The surface this binder covered on its target, a putative aspartate aminotransferase from Pseudomonadaceae, was a patch of β-strands rich in aromatic side chains, bordered by glycine-containing loops and a short helix. The binder was a 71-residue helical miniprotein. All structures and binding changes described here were computed, not measured.

Target sequence: MGFLAEQVAAYRQRRDVLVAALGQVAGLEVLVPQGGFFVFVRCAGLLGRYRPDGQRVNSDADVVAWLLESGVAGVAGSAYGLSPWFRLSIATATDTVREAGRRIARACAQLHSGETT

Starting binder: SSLRAFVAGLTIDELRAFLNAIRHRFKSEEDLERMVREMIRVFRELNGGEGDEELDEELEEMYDEVIRRFQ

Here is the predicted structure of the unmutated complex.
């Protein structure tokens, strides 16, 4: 029926919106499973950078903590040999996913490769 | 920060995709086997427990796929 096709298209749109936003972020690699409600993100390219407050980012857990300060919730894979990976949900409204993408891009752009005074 | 939080809500296809993506980052087959078994154990607890023959077959196939391609 048309209802089911509309629901599938809506989930696909949410996935594509988030993946497109993440693909524009230097330092992230996105793994998109063929099905499901999550994407996996490798953040090795962000490690070693510094937050505006001078704290160094050393792990996927540090990245997840930083994104949370910008209003984006993820689940880090660290402490069990899965660093530097985390996951993000696409099981939310399209506008929420689009805003998350903008916040992720802004938060990552604030991470600098060198220490400042 | 827990493995259960990371695995919770994943489909078997998502788990398979993730394990295939990370397998080459392990130093040894033994380390990979230990991680894959732990993730399978947690996945089974969250999605059906022991005794689900179809789930067990899918997880075994995934295990073989991930481990066989390690080398």
């Amino acid at each position: 029926m048309g209802f089911l096709a509309e629901q599938v298209a809506a989930y696909r749109q949410r996935r594509d919106v988030l993946v497109a936003a993440l693909g524009q972020v230097a330092g992230l690699e996105v793994l998109v499973p063929q099905g499901g409600f999550f994407v996996f993100v490798r953040c090795a390219g962000l490690l070693g950078r510094y937050r505006p407050d001078g704290q160094r980012v050393n792990s996927d857990a540090d990245v997840v903590a930083w994104l949370l300060e910008s209003g984006v919730a993820g689940v880090a894979g660290s402490a069990y040999g899965l660093s530097p990976w985390f996951r993000l949900s696409i099981a939310t409204a399209t506008d929420t996913v689009r805003e998350a993408g903008r916040r992720i891009a802004r938060a990552c752009a604030q991470l600098h490769s060198g220490e400042t005074t | 920060s827990s493995l259960r939080a990371f695995v919770a809500g994943l489909t078997i296809d998502e788990l398979r995709a993730f394990l295939n993506a990370i397998r080459h980052r392990f130093k040894s087959e033994e380390d990979l086997e230990r991680m894959v078994r732990e993730m399978i154990r947690v996945f089974r607890e969250l999605n059906g427990g022991e005794g689900d023959e179809e789930l067990d077959e899918e997880l075994e196939e995934m295990y073989d796929e991930v481990i066989r391609r390690f080398q």

The starting binder had no reliable predicted position on the target, so its residues had no contacts to assign. The first design, L10N+E14D, put a polar side chain in the binder's loop after helix 1 and shortened an acid in helix 2. It came out as probably looser than the start. It did not settle on the target either, leaving no structural explanation.

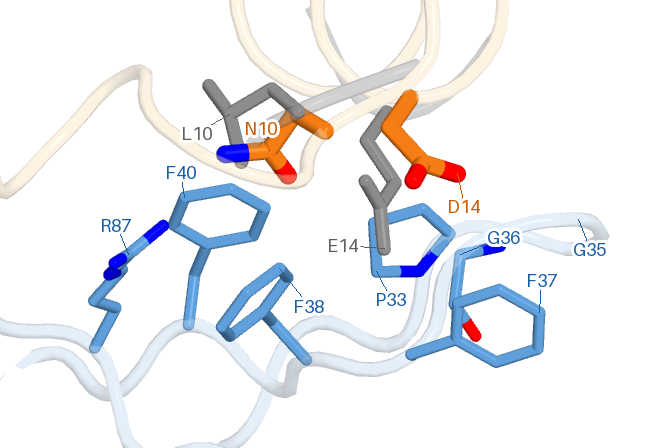
L10N+E14D near target Phe37, Phe38, Phe40 and Arg87, with old side chains in gray, new ones in orange and target residues in blue. Each close-up shows one of several predicted models, with close polar atoms joined by dashes; the text counts only contacts that most of the models share.

F6K+A8P replaced an aromatic ring in helix 1 with a charge and put a proline in the following loop. Against the target, this was a predicted regression from the start. Again, there was no dependable interface to interpret.

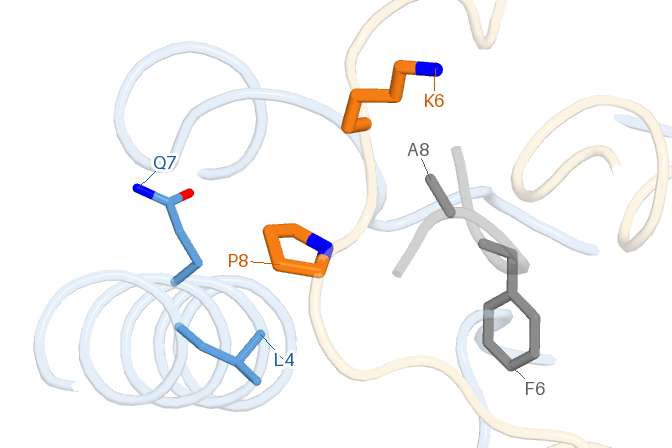
F6K+A8P near target Leu4 and Gln7, with the old binder laid onto the new pose.

S1E+E14S added an acid at the binder's N-terminus and removed the one in helix 2. The pair was predicted to weaken the interaction. The placement remained uncertain, and the starting sequence stayed the best design so far.

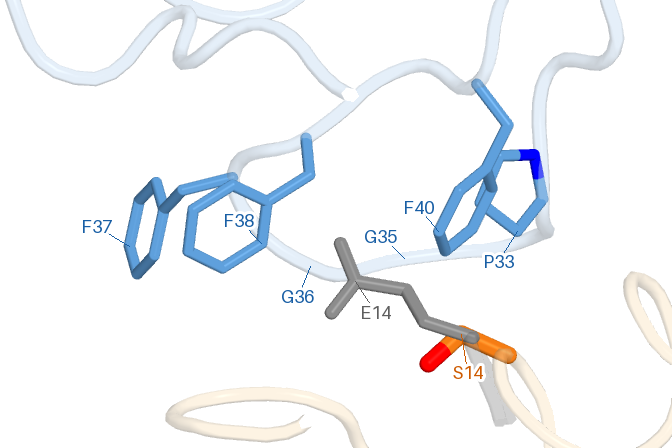
E14S near target Pro33, Gly36, Phe37 and Phe38.

F6W+A8K enlarged the helix 1 aromatic and gave the loop a lysine. It raised the predicted affinity and became the best design so far. The binder now had a defined position, with Trp6 against target Phe40, Val75, Ala76, Gly77, Tyr80, Leu82, Trp85, Phe86 and Arg87. The backbones of Trp6 and Lys8 both hydrogen-bonded to target Arg87. The broad indole plausibly anchored the binder in this largely hydrophobic pocket, though the two substitutions were not separated.

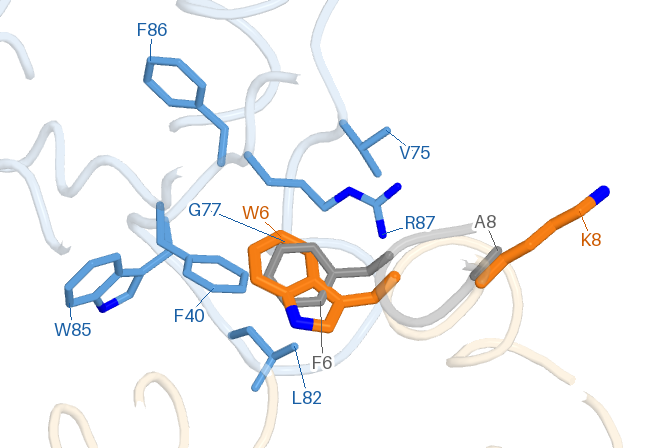
F6W+A8K among target Phe40, Val75, Leu82, Trp85, Phe86 and Arg87.

E14R+F18L altered two helix 2 residues. Binder Glu14 had lain against target Pro33, Gly36, Phe38 and Phe40 and hydrogen-bonded to the backbone of Phe37 and Phe38, while binder Phe18 touched target Phe40, Leu82 and Trp85. The pair probably left the binder holding on far less tightly. The defined placement was gone. Arginine cannot accept hydrogen bonds from backbone amides as a carboxylate can, and leucine offers less surface than phenylalanine, so either could have been responsible.

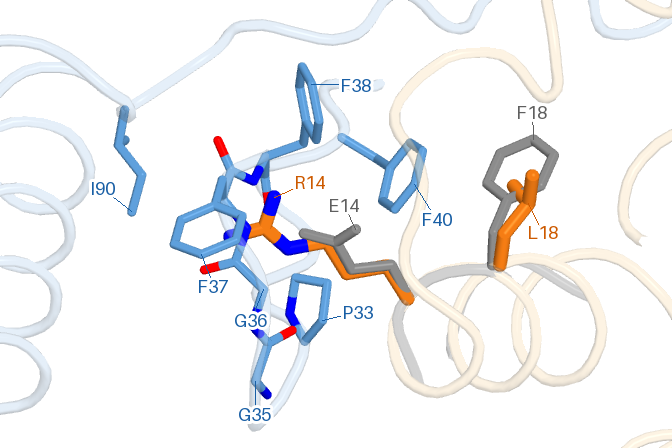
E14R+F18L laid onto the earlier design's pose, near target Pro33, Phe37, Phe38 and Phe40.

L3F+A17L enlarged binder Leu3, which rested on target Tyr80, and binder Ala17, which rested on target Pro33. In this variant the modelled interaction was greatly weakened. No reliable arrangement emerged, perhaps because one or both sites lacked room for the extra bulk.

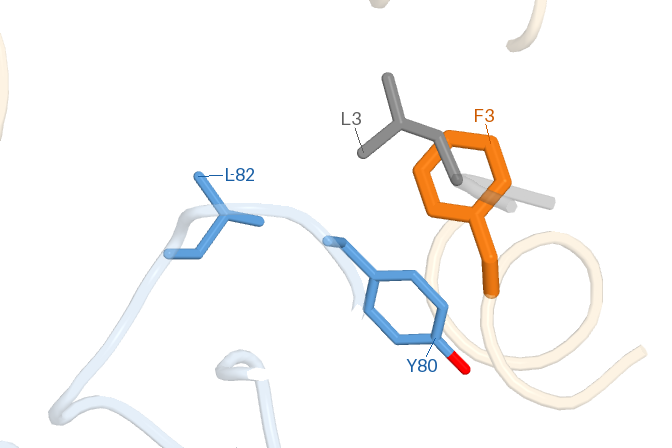
L3F laid onto the earlier design's pose, beside target Tyr80 and Leu82.

E14K+I22A reversed the charge facing the target's Pro33–Phe38 stretch and trimmed binder Ile22, which touched target Trp85. It was predicted to be far looser than the best design so far. The binder lost its position, as might follow from giving up both a hydrogen-bond acceptor and a hydrophobic contact.

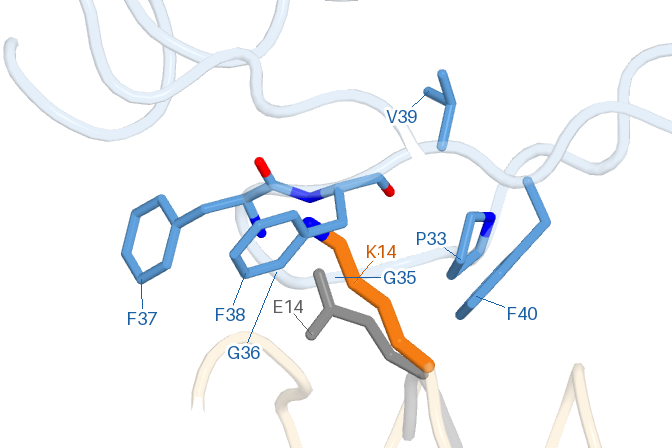
E14K laid onto the earlier design's pose, near target Gly36, Phe37, Phe38 and Phe40.

A17L+A21M enlarged two alanines a turn apart in helix 2, which lay against target Pro33 and Leu31 respectively. The prediction was a large step backward. With the placement uncertain, crowding was only an inference, but it fitted both designs containing Leu17.

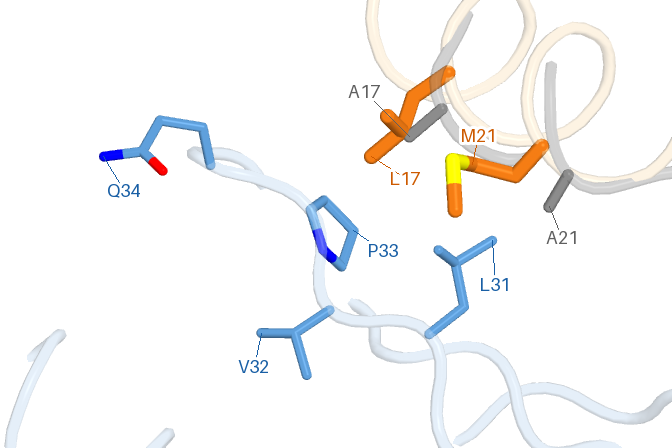
A17L+A21M beside target Leu31, Val32, Pro33 and Gln34.

W6F+L10M restored the original ring in the pocket and changed binder Leu10, which touched target Phe38, Phe40 and Arg87. The combination was expected to weaken the interaction. The binder no longer docked convincingly despite keeping Lys8, which suggested that the tryptophan mattered, although Met10 complicated the comparison.

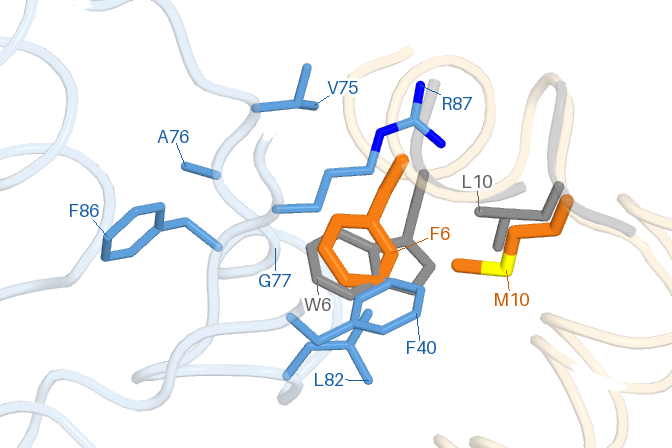
W6F+L10M near target Phe40, Val75, Leu82, Phe86 and Arg87.

S2N+R25D changed binder Ser2, which grazed target Tyr80, and binder Arg25, which sat near the like charge of target Arg42. It increased the computed affinity and was carried forward. Asn2 still only brushed Tyr80, but Asp25 formed a salt bridge with Arg42, lay against target Pro84 and hydrogen-bonded to target Trp85. Turning repulsion into attraction was the likelier cause. Elsewhere, binder Ala5 reached target Tyr80, binder Met35 reached Gly81, and binder Ala21 traded Leu31 for Trp85.

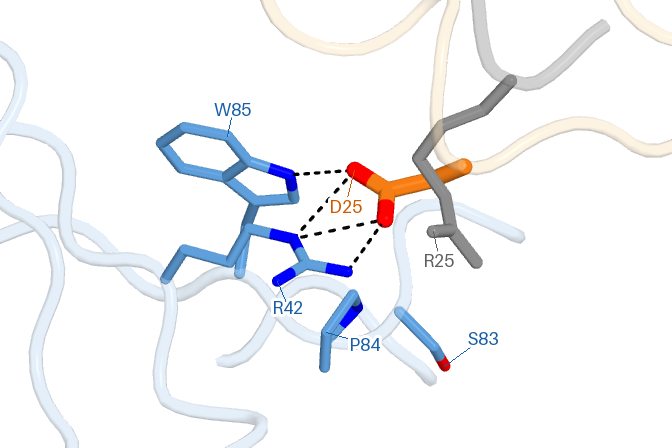
R25D beside target Arg42, Ser83, Pro84 and Trp85.

On that background, E14K+F18L removed the carboxylate bonded to the target backbone and the ring resting on target Phe40, Leu82 and Trp85. It probably left binding much weaker. No settled complex was found, echoing E14R+F18L without showing which position mattered more.

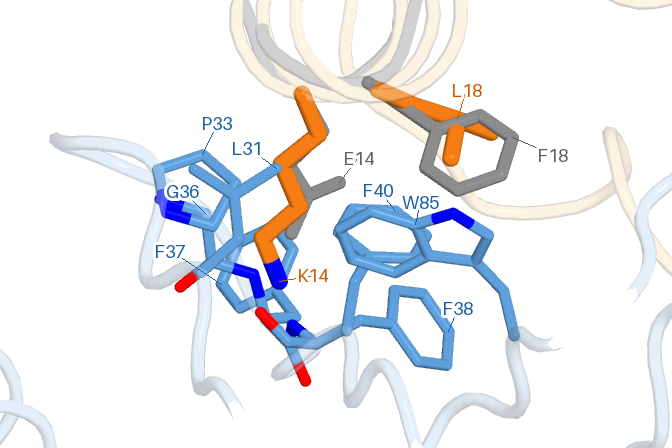
E14K+F18L laid onto the earlier design's pose, near target Phe37, Phe38, Phe40 and Trp85.

H24R+M35R replaced binder His24, which had no lasting target contact, and binder Met35 in helix 3, which touched target Gly81 and Leu82. Here the predicted interaction was strengthened, giving a new best design so far. Arg24 formed a salt bridge with target Glu29, while also lying against the like-charged target Arg42. Arg35 kept the Leu82 contact and hydrogen-bonded to the backbone of target Tyr80. Either arginine could have helped by reaching a polar partner at the rim. Meanwhile binder Glu14 exchanged its bond to target Phe37 for bonds to the backbone of Gln34, Gly35 and Gly36, and binder Leu10 lost touch with target Phe38.

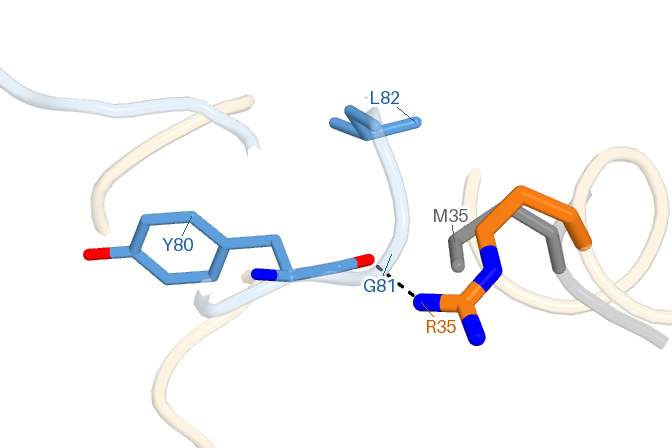
M35R beside target Tyr80, Gly81 and Leu82.

A21L alone enlarged binder Ala21, which by then touched both target Leu31 and Trp85. It came out as probably far looser than the best design so far. Leu21 kept only Trp85, and binder Trp6 lost target Val75 and Ala76. The larger side chain seemed to wedge the binder out of its seat, consistent with the earlier result for methionine here.

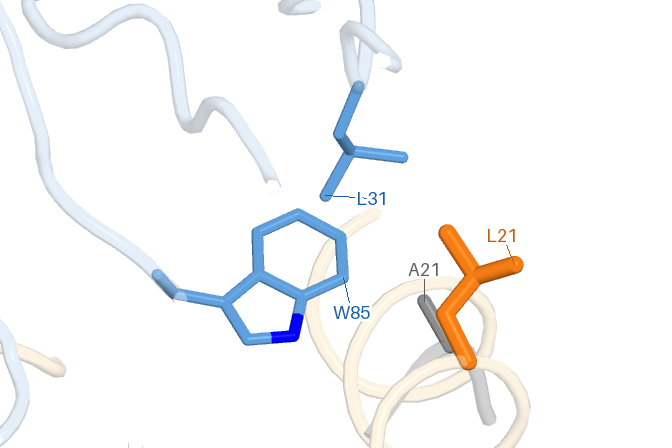
A21L beside target Leu31 and Trp85.

W6Y+I22V shrank both the pocket-filling tryptophan and the isoleucine resting on target Trp85. This was a predicted regression. Val22 kept its contact, whereas Tyr6 stayed in the pocket but no longer reached target Ala76, Trp85 or Phe86. Binder Glu14 also lost target Pro33 and its bonds to Gln34 and Gly35. As with phenylalanine, a single ring was probably too small, though the valine may have contributed.

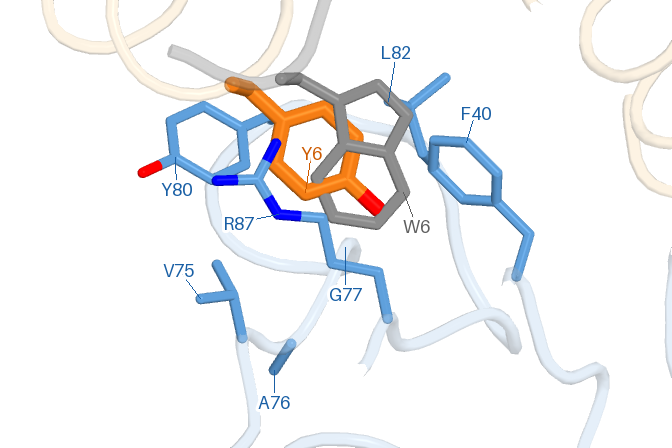
W6Y among target Phe40, Val75, Tyr80, Leu82 and Arg87.

L3I+L10R changed binder Leu3, on target Tyr80, and binder Leu10, on target Phe40. The pair was computed to weaken the interaction sharply. Ile3 touched target Leu82 instead of Tyr80, while Arg10 stayed on Phe40. Binder Glu14 lost its bond to target Gly36, and binder Met39 slipped off Leu82. The altered fit at position 3, or a charge on a hydrophobic surface near target Arg87, could have accounted for it.

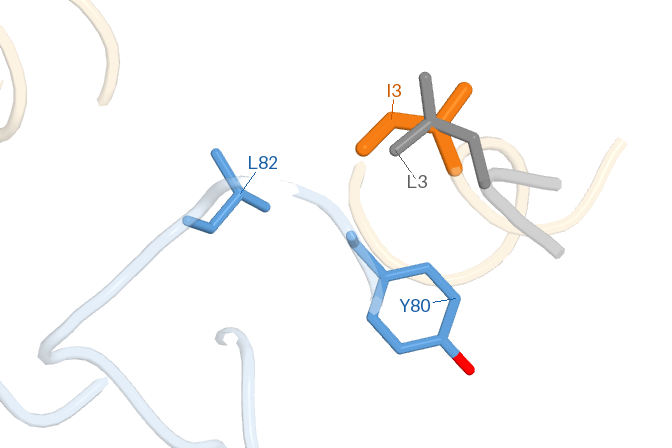
L3I beside target Tyr80 and Leu82.

L10M by itself changed the same leucine on target Phe40. It raised the predicted affinity and was kept. Met10 touched the same ring, and binder Trp6 lost target Ala76, so the contacts did not explain the gain; a flexible side chain may simply have fitted better. The result also pointed to Phe6 as the liability in W6F+L10M, albeit on a different background.

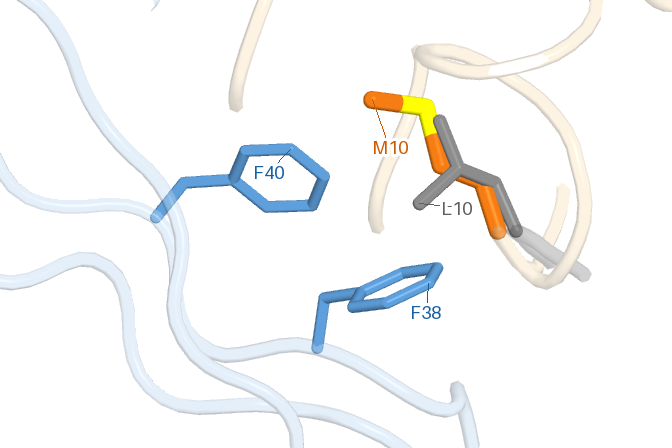
L10M beside target Phe38 and Phe40.

V42A+F70Y changed binder Val42 in helix 3 and binder Phe70 near the C-terminus, neither in steady contact with the target. It probably left the binder gripping more tightly, and both substitutions were retained. Neither new residue made a lasting contact either, so any benefit was presumably indirect.

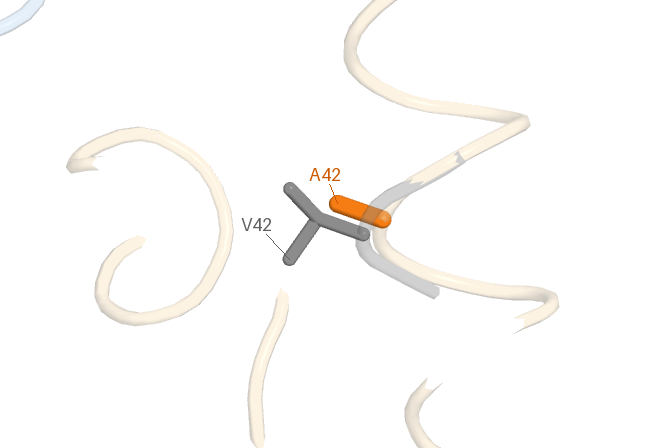
V42A, with no target residue close enough to be drawn.

That design was the best overall, with a well-defined modelled interface and far better predicted binding than the start. It carried S2N, F6W, A8K, L10M, H24R, R25D, M35R, V42A and F70Y.

Final binder: SNLRAWVKGMTIDELRAFLNAIRRDFKSEEDLERRVREMIRAFRELNGGEGDEELDEELEEMYDEVIRRYQ

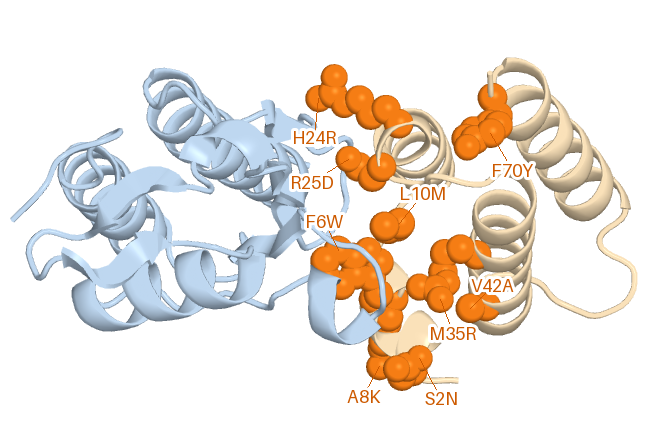
The final complex, with the target in pale blue, the binder in pale orange and side chains that differ from the start as orange spheres.

Above all, the predictions favored tryptophan at binder position 6, in the pocket lined by target Phe40, Tyr80, Leu82, Trp85, Phe86 and Arg87. Around it they favored hydrophobic side chains: Leu3 on target Tyr80, Met10 on Phe40, Phe18 across Leu31, Phe40, Leu82 and Trp85, and Ile22 on Trp85. At the rim they favored complementary polar groups, with binder Glu14 at the backbone of the target's Gln34–Gly36 loop, Asp25 against Arg42, Arg24 against Glu29, and Arg35 at the backbone of Tyr80 and Gly81.

The clearest thing to avoid was bulk at binder position 21, where alanine was preferred. Designs with a smaller ring at 6, arginine at 10, a replacement for Leu3 or Glu14, leucine at 17 or 18, or a smaller residue at 22 were also predicted to bind less well, though each of those substitutions was only seen alongside another.